A proline sits in a loop of the target, a DUF2171 domain-containing protein from Myxococcota, just ahead of an alanine-rich helical stretch. The binder is a 123-residue nanobody.

Target sequence: MAFHVQVGDQLFLEEGGEEIGAVRKVANDHLVVYVEAAGDFVVPGPWVRAAHDGKVVLDPAKVDASFLAAAAGAHERESEEAHRGEA

Starting nanobody: QVQLQESGGGLVQAGGSLRLSCTTSGFTSSIVAISWFRQAPGEEREFVGAVLTISGSTDYADSVKGRFTISRDNAKNTFYLQMNSLKTEDTAVYYCAAIDIRRIGSSEGLAYWGQGTQVTVSS

Here is the predicted structure of the unmutated complex.
Amino acid sequence: MAFHVQVGDQLFLEEGGEEIGAVRKVANDHLVVYVEAAGDFVVPGPWVRAAHDGKVVLDPAKVDASFLAAAAGAHERESEEAHRGEA
Amino acid sequence: QVQLQESGGGLVQAGGSLRLSCTTSGFTSSIVAISWFRQAPGEEREFVGAVLTISGSTDYADSVKGRFTISRDNAKNTFYLQMNSLKTEDTAVYYCAAIDIRRIGSSEGLAYWGQGTQVTVSS
Repeated sequence: MAFHVQVGDQLFLEEGGEEIGAVRKVANDHLVVYVEAAGDFVVPGPWVRAAHDGKVVLDPAKVDASFLAAAAGAHERESEEAHRGEA
Repeated sequence: QVQLQESGGGLVQAGGSLRLSCTTSGFTSSIVAISWFRQAPGEEREFVGAVLTISGSTDYADSVKGRFTISRDNAKNTFYLQMNSLKTEDTAVYYCAAIDIRRIGSSEGLAYWGQGTQVTVSS
């Protein structure tokens, strides 16, 4: 239950995976996180599986299905914008 | 191997209903969600709705909430998208996708995709 999370901690869906975003706000029972190319989301405490070394790892079995879809779709949208704007 | 095949698309008049199917095979425990997306010509792919494979919990985009429902038939390895009260704005190619948590870090993203099925809503 008690995880030590700080603003700026990196957000992950799996240990050793790719960073998908970062913590913007820490509250008593939730976080506000930024997901790259998808914007801000409220993350209830129960979604957090682990927090260590400046990283927050969510539990993909507990998050909302729309959150997973946003993370999956945002990753693809970010790649498209990089090709258009910066390639 | 993870495979998805959409079916059930077609032409329907506004106000009508249509049920899409997503037949699945090769799922492993790393598949955590099935999501429906749609894409109209010249537009970005849009989230429609999703279901968690274990709990059955669903989420929907605001534009379809109350009109679209995701369900499944485990015996047939099939997920359904029931679309009611269709509008011309719902015209698109509809895709189902399996979100695989083990593909974090893959250049291909987190999901396996079907080939899509066309839905056309006429006024």

Every structure here is predicted, and each verdict on binding comes from a computed assessment of the interface, with nothing measured. Residues are numbered sequentially along each chain, without an antibody scheme. Mutations are always in the binder, and each mutant is compared with the working design, the best one so far.

Q: D59E changes a CDR2 aspartate whose contacts are unknown, since the starting nanobody cannot be reliably placed on the target. Is it a predicted gain or loss for binding?

A: A loss. The glutamate keeps the charge and adds reach, but placement remains uncertain, so no contact explains the result.

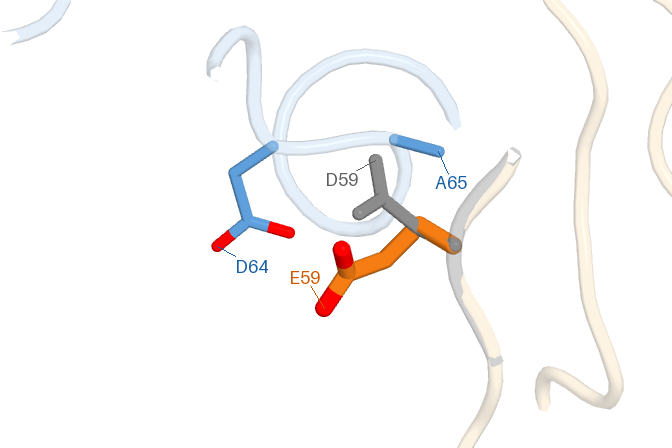
D59E near target D64 and A65, with the old binder overlaid on the new pose, the old side chain gray, the new one orange and target residues blue. Here and below, any dashes link polar atoms that lie close in one sampled model; only those that persist from model to model count as bonds in the text.

Q: I101H puts a polar ring in place of a CDR3 isoleucine, also without known partners. Is it worth synthesizing for tighter binding?

A: No, it is predicted to bind worse. The model again finds no dependable arrangement, leaving the cause open.

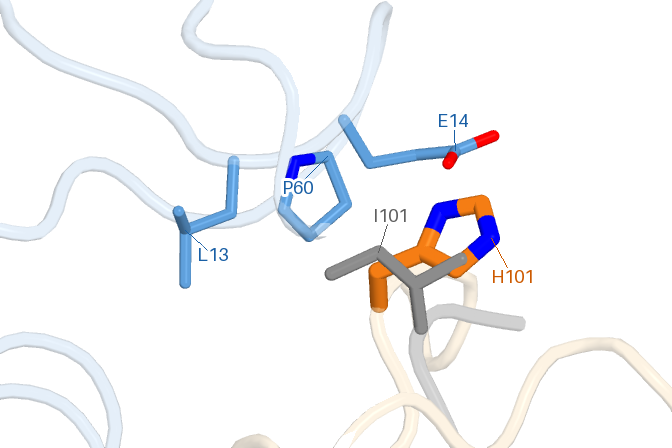
I101H beside target L13, E14 and P60.

Q: L52N swaps a CDR2 leucine, its contacts likewise undefined, for a similarly sized amide. Does the mutant lose or gain predicted affinity?

A: It gains, and L52N enters the working design. The nanobody now has a credible pose, with N52 hydrogen bonding to the backbone of target P60 and V63. The amide probably satisfies exposed backbone groups in this loop, which a leucine side chain cannot do.

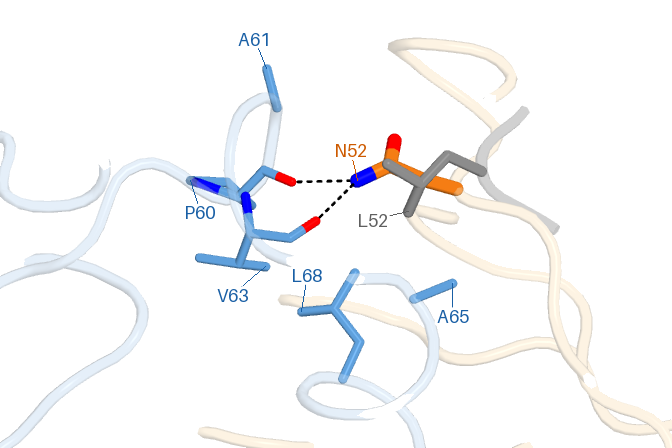
L52N among target P60, A61, V63, A65 and L68.

Q: N52Y replaces that asparagine, bonded to target P60 and V63, with tyrosine. Does it give better affinity than the working design has?

A: No, far poorer predicted affinity. The complex can no longer be modelled with confidence. Tyrosine can hydrogen bond too, but its ring is probably too large for this spot.

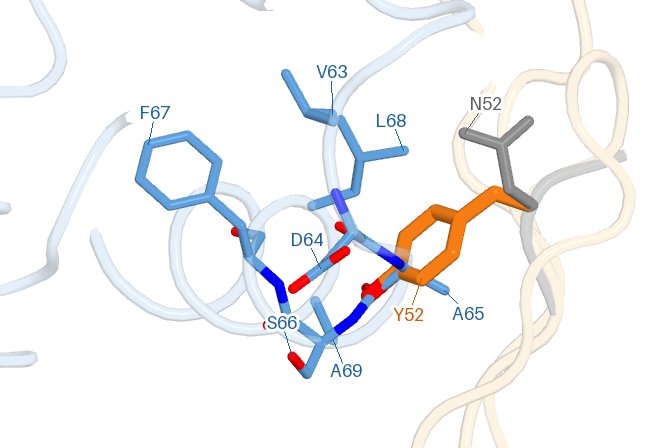
N52Y overlaid on the earlier design's pose, with target residues V63 through A69.

Q: I54S shrinks a CDR2 isoleucine that rests against target A61. Is the mutant at least as good as the working design?

A: Yes, it is predicted to match it, though a tie leaves the working design unchanged. Serine still meets target A61, suggesting that this contact needs little bulk.

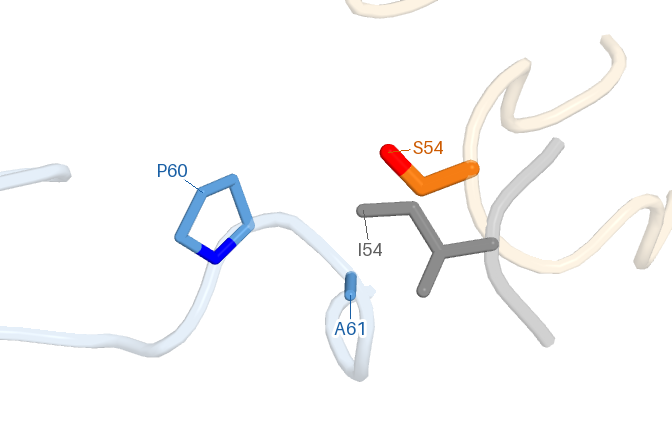
I54S next to target P60 and A61.

Q: I101W enlarges the CDR3 isoleucine lying against target L13, E14 and P60. Would that be a gain or a loss for binding?

A: Neither, by prediction. Tryptophan touches the same residues, and binder R45 gains a salt bridge to target E76, with no net benefit. The working design keeps I101.

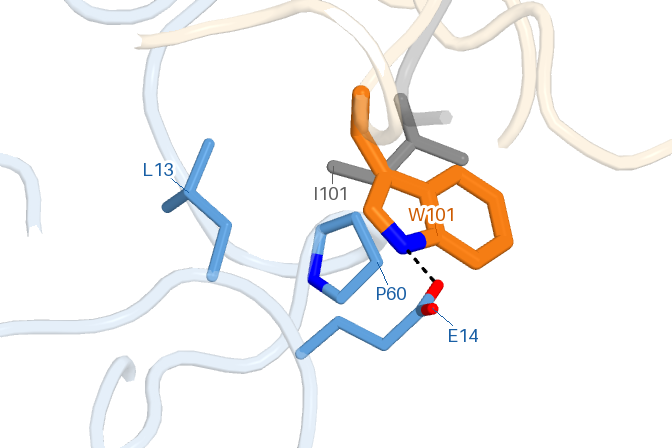
I101W with target L13, E14 and P60.

Q: S35T adds a methyl group to a CDR1 serine that grazes target A69. Is this one worth making if the goal is tighter binding?

A: Yes, likely so: predicted binding improves, and S35T is carried forward. Threonine still only brushes target A69, while binder I104 now reaches target L68. The methyl may adjust nearby packing, but the contacts do not settle the cause.

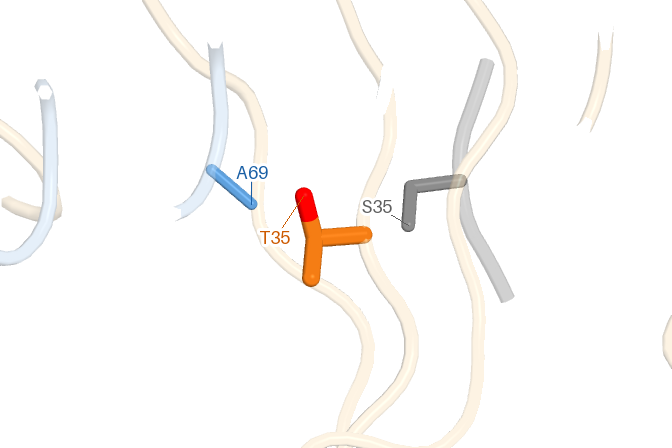
S35T near target A69.

Q: N52T puts a shorter, branched polar residue where asparagine bonds to the backbone of target P60 and V63. Does modelled affinity rise or fall?

A: It falls. Threonine rests on target A65 without those bonds. Binder D59 gains a hydrogen bond to target S66, but binder I54, I104 and L110 lose touch with target P60, L68 and G73, respectively. Polarity alone seems insufficient without the amide's reach and geometry.

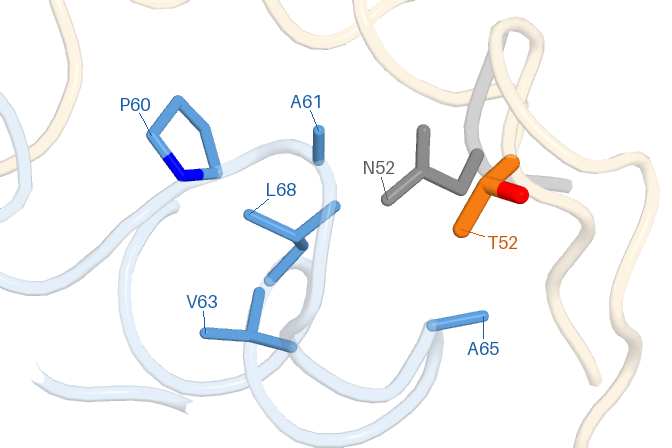
N52T among target P60, A61, V63, A65 and L68.

Q: N52I trades the same asparagine, the partner of target P60 and V63, for a branched hydrocarbon. Does it improve affinity?

A: No, computed affinity is far poorer. Isoleucine lies against target A65 and the nanobody shifts. Binder D59 picks up packing with target A65 and a hydrogen bond to S66, while binder I54 leaves target P60. These new contacts apparently cannot replace the amide's backbone bonds.

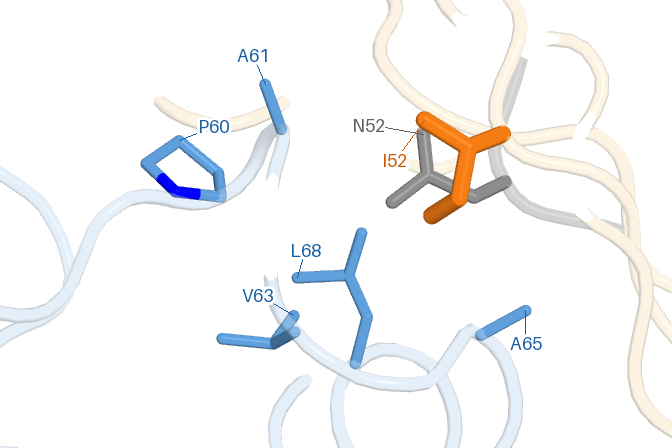
N52I with target P60, A61, V63, A65 and L68.

Q: G109S gives a side chain to a CDR3 glycine that just skims target A72. If the bar is the working design, does the mutant clear it?

A: Yes, it draws level in the prediction, but is not adopted. Serine sits more fully against target A72, while binder I104 loses target L68 and A72, so the changes may cancel.

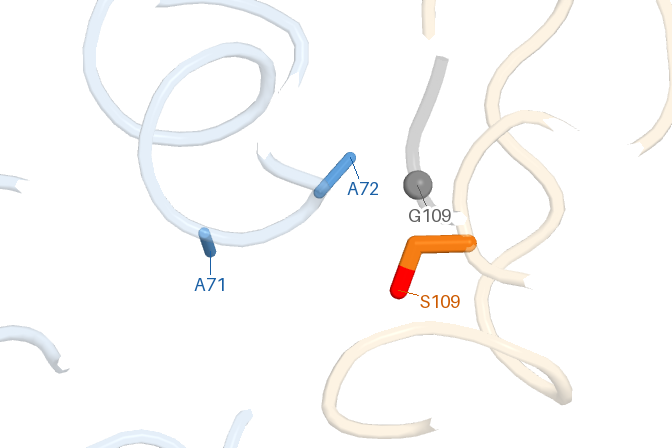
G109S beside target A71 and A72.

Q: L110S makes a small polar residue of the CDR3 leucine covering target A72 and G73. Is a gain or a loss in binding expected?

A: Neither one, so leucine stays. Serine touches target A72 and hydrogen bonds to its backbone, perhaps making up for the lost bulk. Binder I104 parts from target L68.

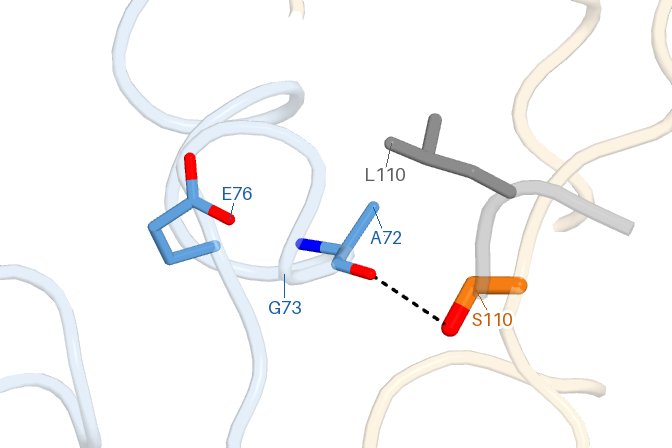
L110S near target A72, G73 and E76.

Q: N52M substitutes a flexible, nonpolar chain for the amide that bonds to target P60 and V63. Does it merit synthesis as a tighter binder?

A: No, it is expected to bind far worse, and no trustworthy pose emerges. Like leucine, tyrosine, threonine and isoleucine, methionine lacks the compact amide that this target loop appears to prefer.

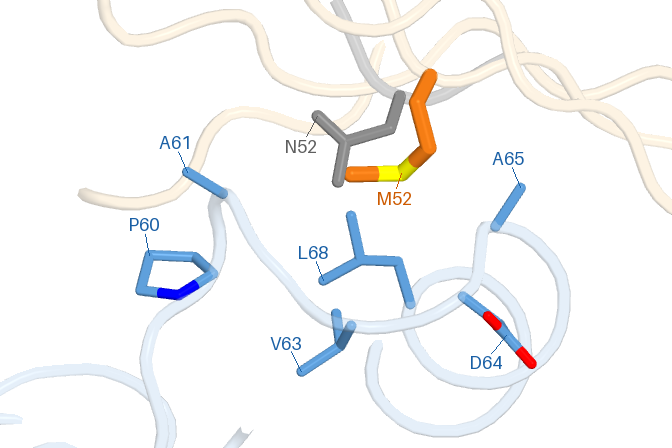
N52M amid target P60, A61, V63, D64, A65 and L68.

Q: V32Y places an aromatic ring where a CDR1 valine meets target L68. Is predicted affinity lost or gained?

A: It is lost. Tyrosine contacts target P60 and A61 instead, and binder F47, I54 and I104 come away from target S66, P60 and L68, respectively. The ring probably cannot fit the valine's space and disturbs its neighbours.

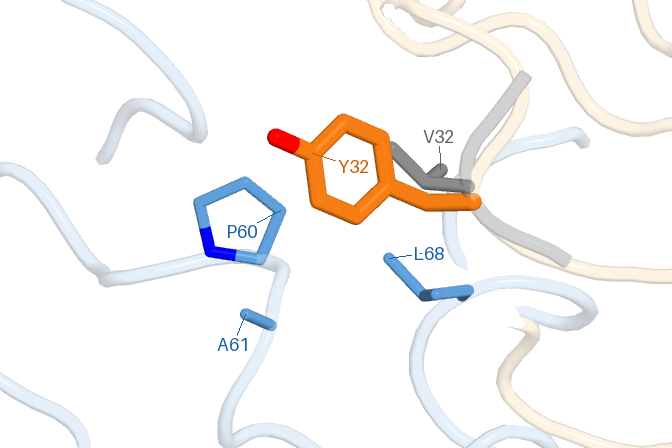
V32Y with target P60, A61 and L68.

Q: I54M exchanges the CDR2 isoleucine, now against target P60 and A61, for a longer, unbranched chain. Does this give better affinity?

A: No, about equal in the model, and isoleucine is retained. Methionine keeps both contacts. Together with the serine result, this suggests a tolerant position.

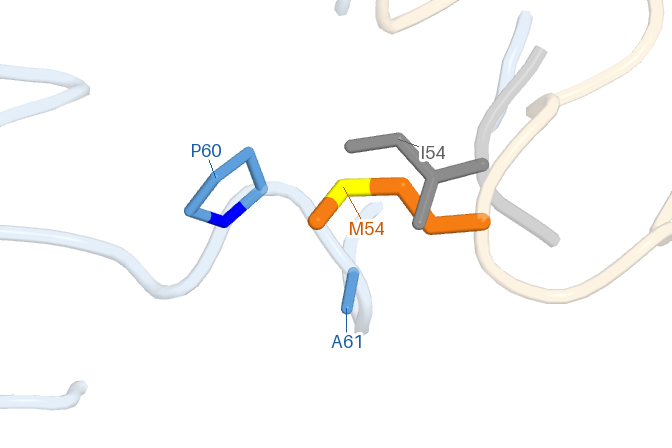
I54M beside target P60 and A61.

Q: G109A adds a methyl to the CDR3 glycine at the fringe of target A72. Does the mutant at least keep pace with the working design?

A: Yes, predicted binding matches, so glycine remains. Alanine settles against target A72, possibly offsetting the contacts lost between binder I104 and target L68 and between binder L110 and target G73.

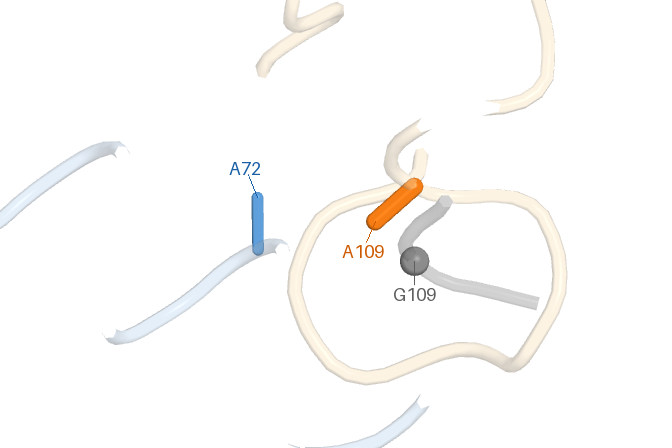
G109A next to target A72.

Q: I99L moves the branch point of a CDR3 side chain nestled against target L68, A69 and A72. Would binding gain or lose?

A: It is predicted to lose. Leucine keeps target L68 and A72 but misses A69. Binder I104 and L110 shed the same contacts as in the neutral G109A mutant, so the likelier cause is leucine's own fit to the helix.

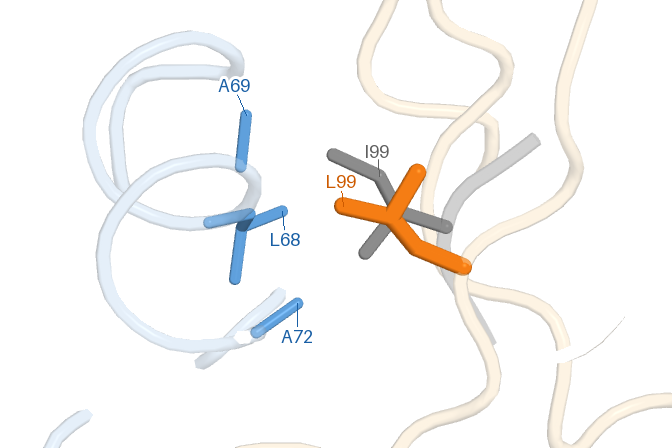
I99L against target L68, A69 and A72.

Q: L110G removes the CDR3 side chain that lies over target A72 and G73. Is it worth synthesizing for tighter binding?

A: Yes, likely: computed binding improves, and L110G joins the working design. Glycine forms a backbone-to-backbone hydrogen bond with target A72, and the pose shifts. Binder framework residues F37 and F47 reach target H75, and binder D59 gains a hydrogen bond to target S66. In exchange, binder F47 leaves target A69, binder I104 leaves target L68, and binder D59 loses its bond to the backbone of target A65. Glycine may permit a close approach that neither leucine nor serine allows.

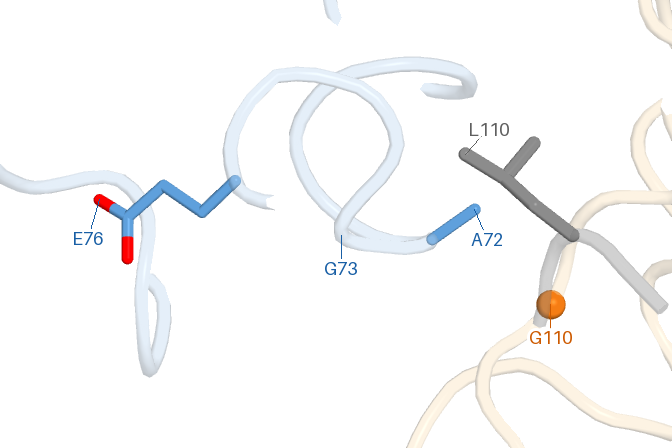
L110G with target A72, G73 and E76.

Q: S55T adds a methyl to a CDR2 serine in faint contact with target A61. Does the mutant lose or gain affinity?

A: It loses predicted affinity, and serine is kept. Threonine makes fuller contact with target A61, so the contacts alone do not explain the decline.

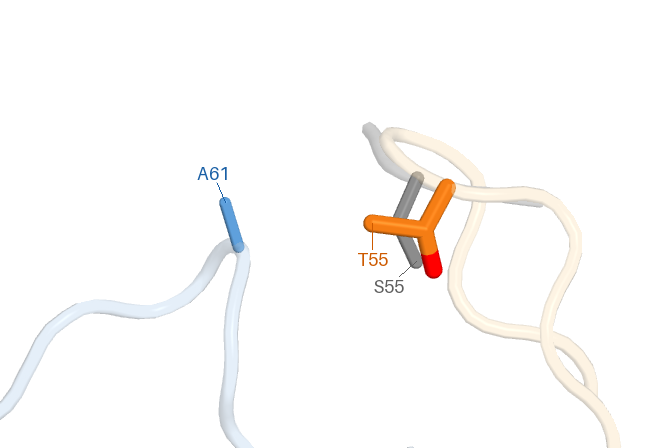
S55T near target A61.

The best design overall carries S35T, L52N and L110G. It is predicted to bind far better than the starting nanobody, with a confidently modelled interface.

Final sequence: QVQLQESGGGLVQAGGSLRLSCTTSGFTSSIVAITWFRQAPGEEREFVGAVNTISGSTDYADSVKGRFTISRDNAKNTFYLQMNSLKTEDTAVYYCAAIDIRRIGSSEGGAYWGQGTQVTVSS

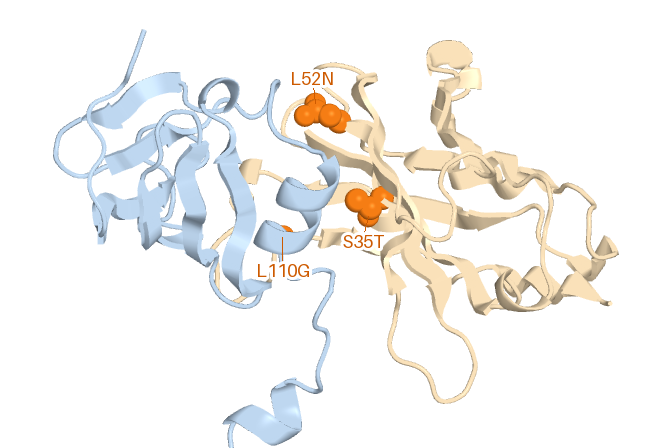
The whole final complex, with the target pale blue, the binder pale orange and the side chains that differ from the start as orange spheres.

Against this target, the predictions favor a binder that hydrogen bonds to exposed backbone and fits compact hydrophobic groups around the helix. The clearest preference is for asparagine at binder position 52, bonding to target P60 and V63. Glycine is favored at 110, where the main chain pairs with target A72, and threonine at 35, beside target A69.

On the helix, the models prefer binder V32 against target L68 and binder I99 across target L68, A69 and A72. Binder A33, A50 and I104 add packing, and the framework aromatics F37, F47 and W113 together cover target A74 and H75, although none of these was varied. Binder D59 hydrogen bonds to target S66 despite the nearby like charge of target D64.

There is latitude at binder position 54 for serine or methionine, at 109 for serine or alanine, and at 101 for tryptophan. The predictions argue against replacing N52, above all with tyrosine, isoleucine or methionine, and against V32Y, I99L and S55T. D59E and I101H are also disfavored, though both were tried only in a design whose placement on the target was uncertain.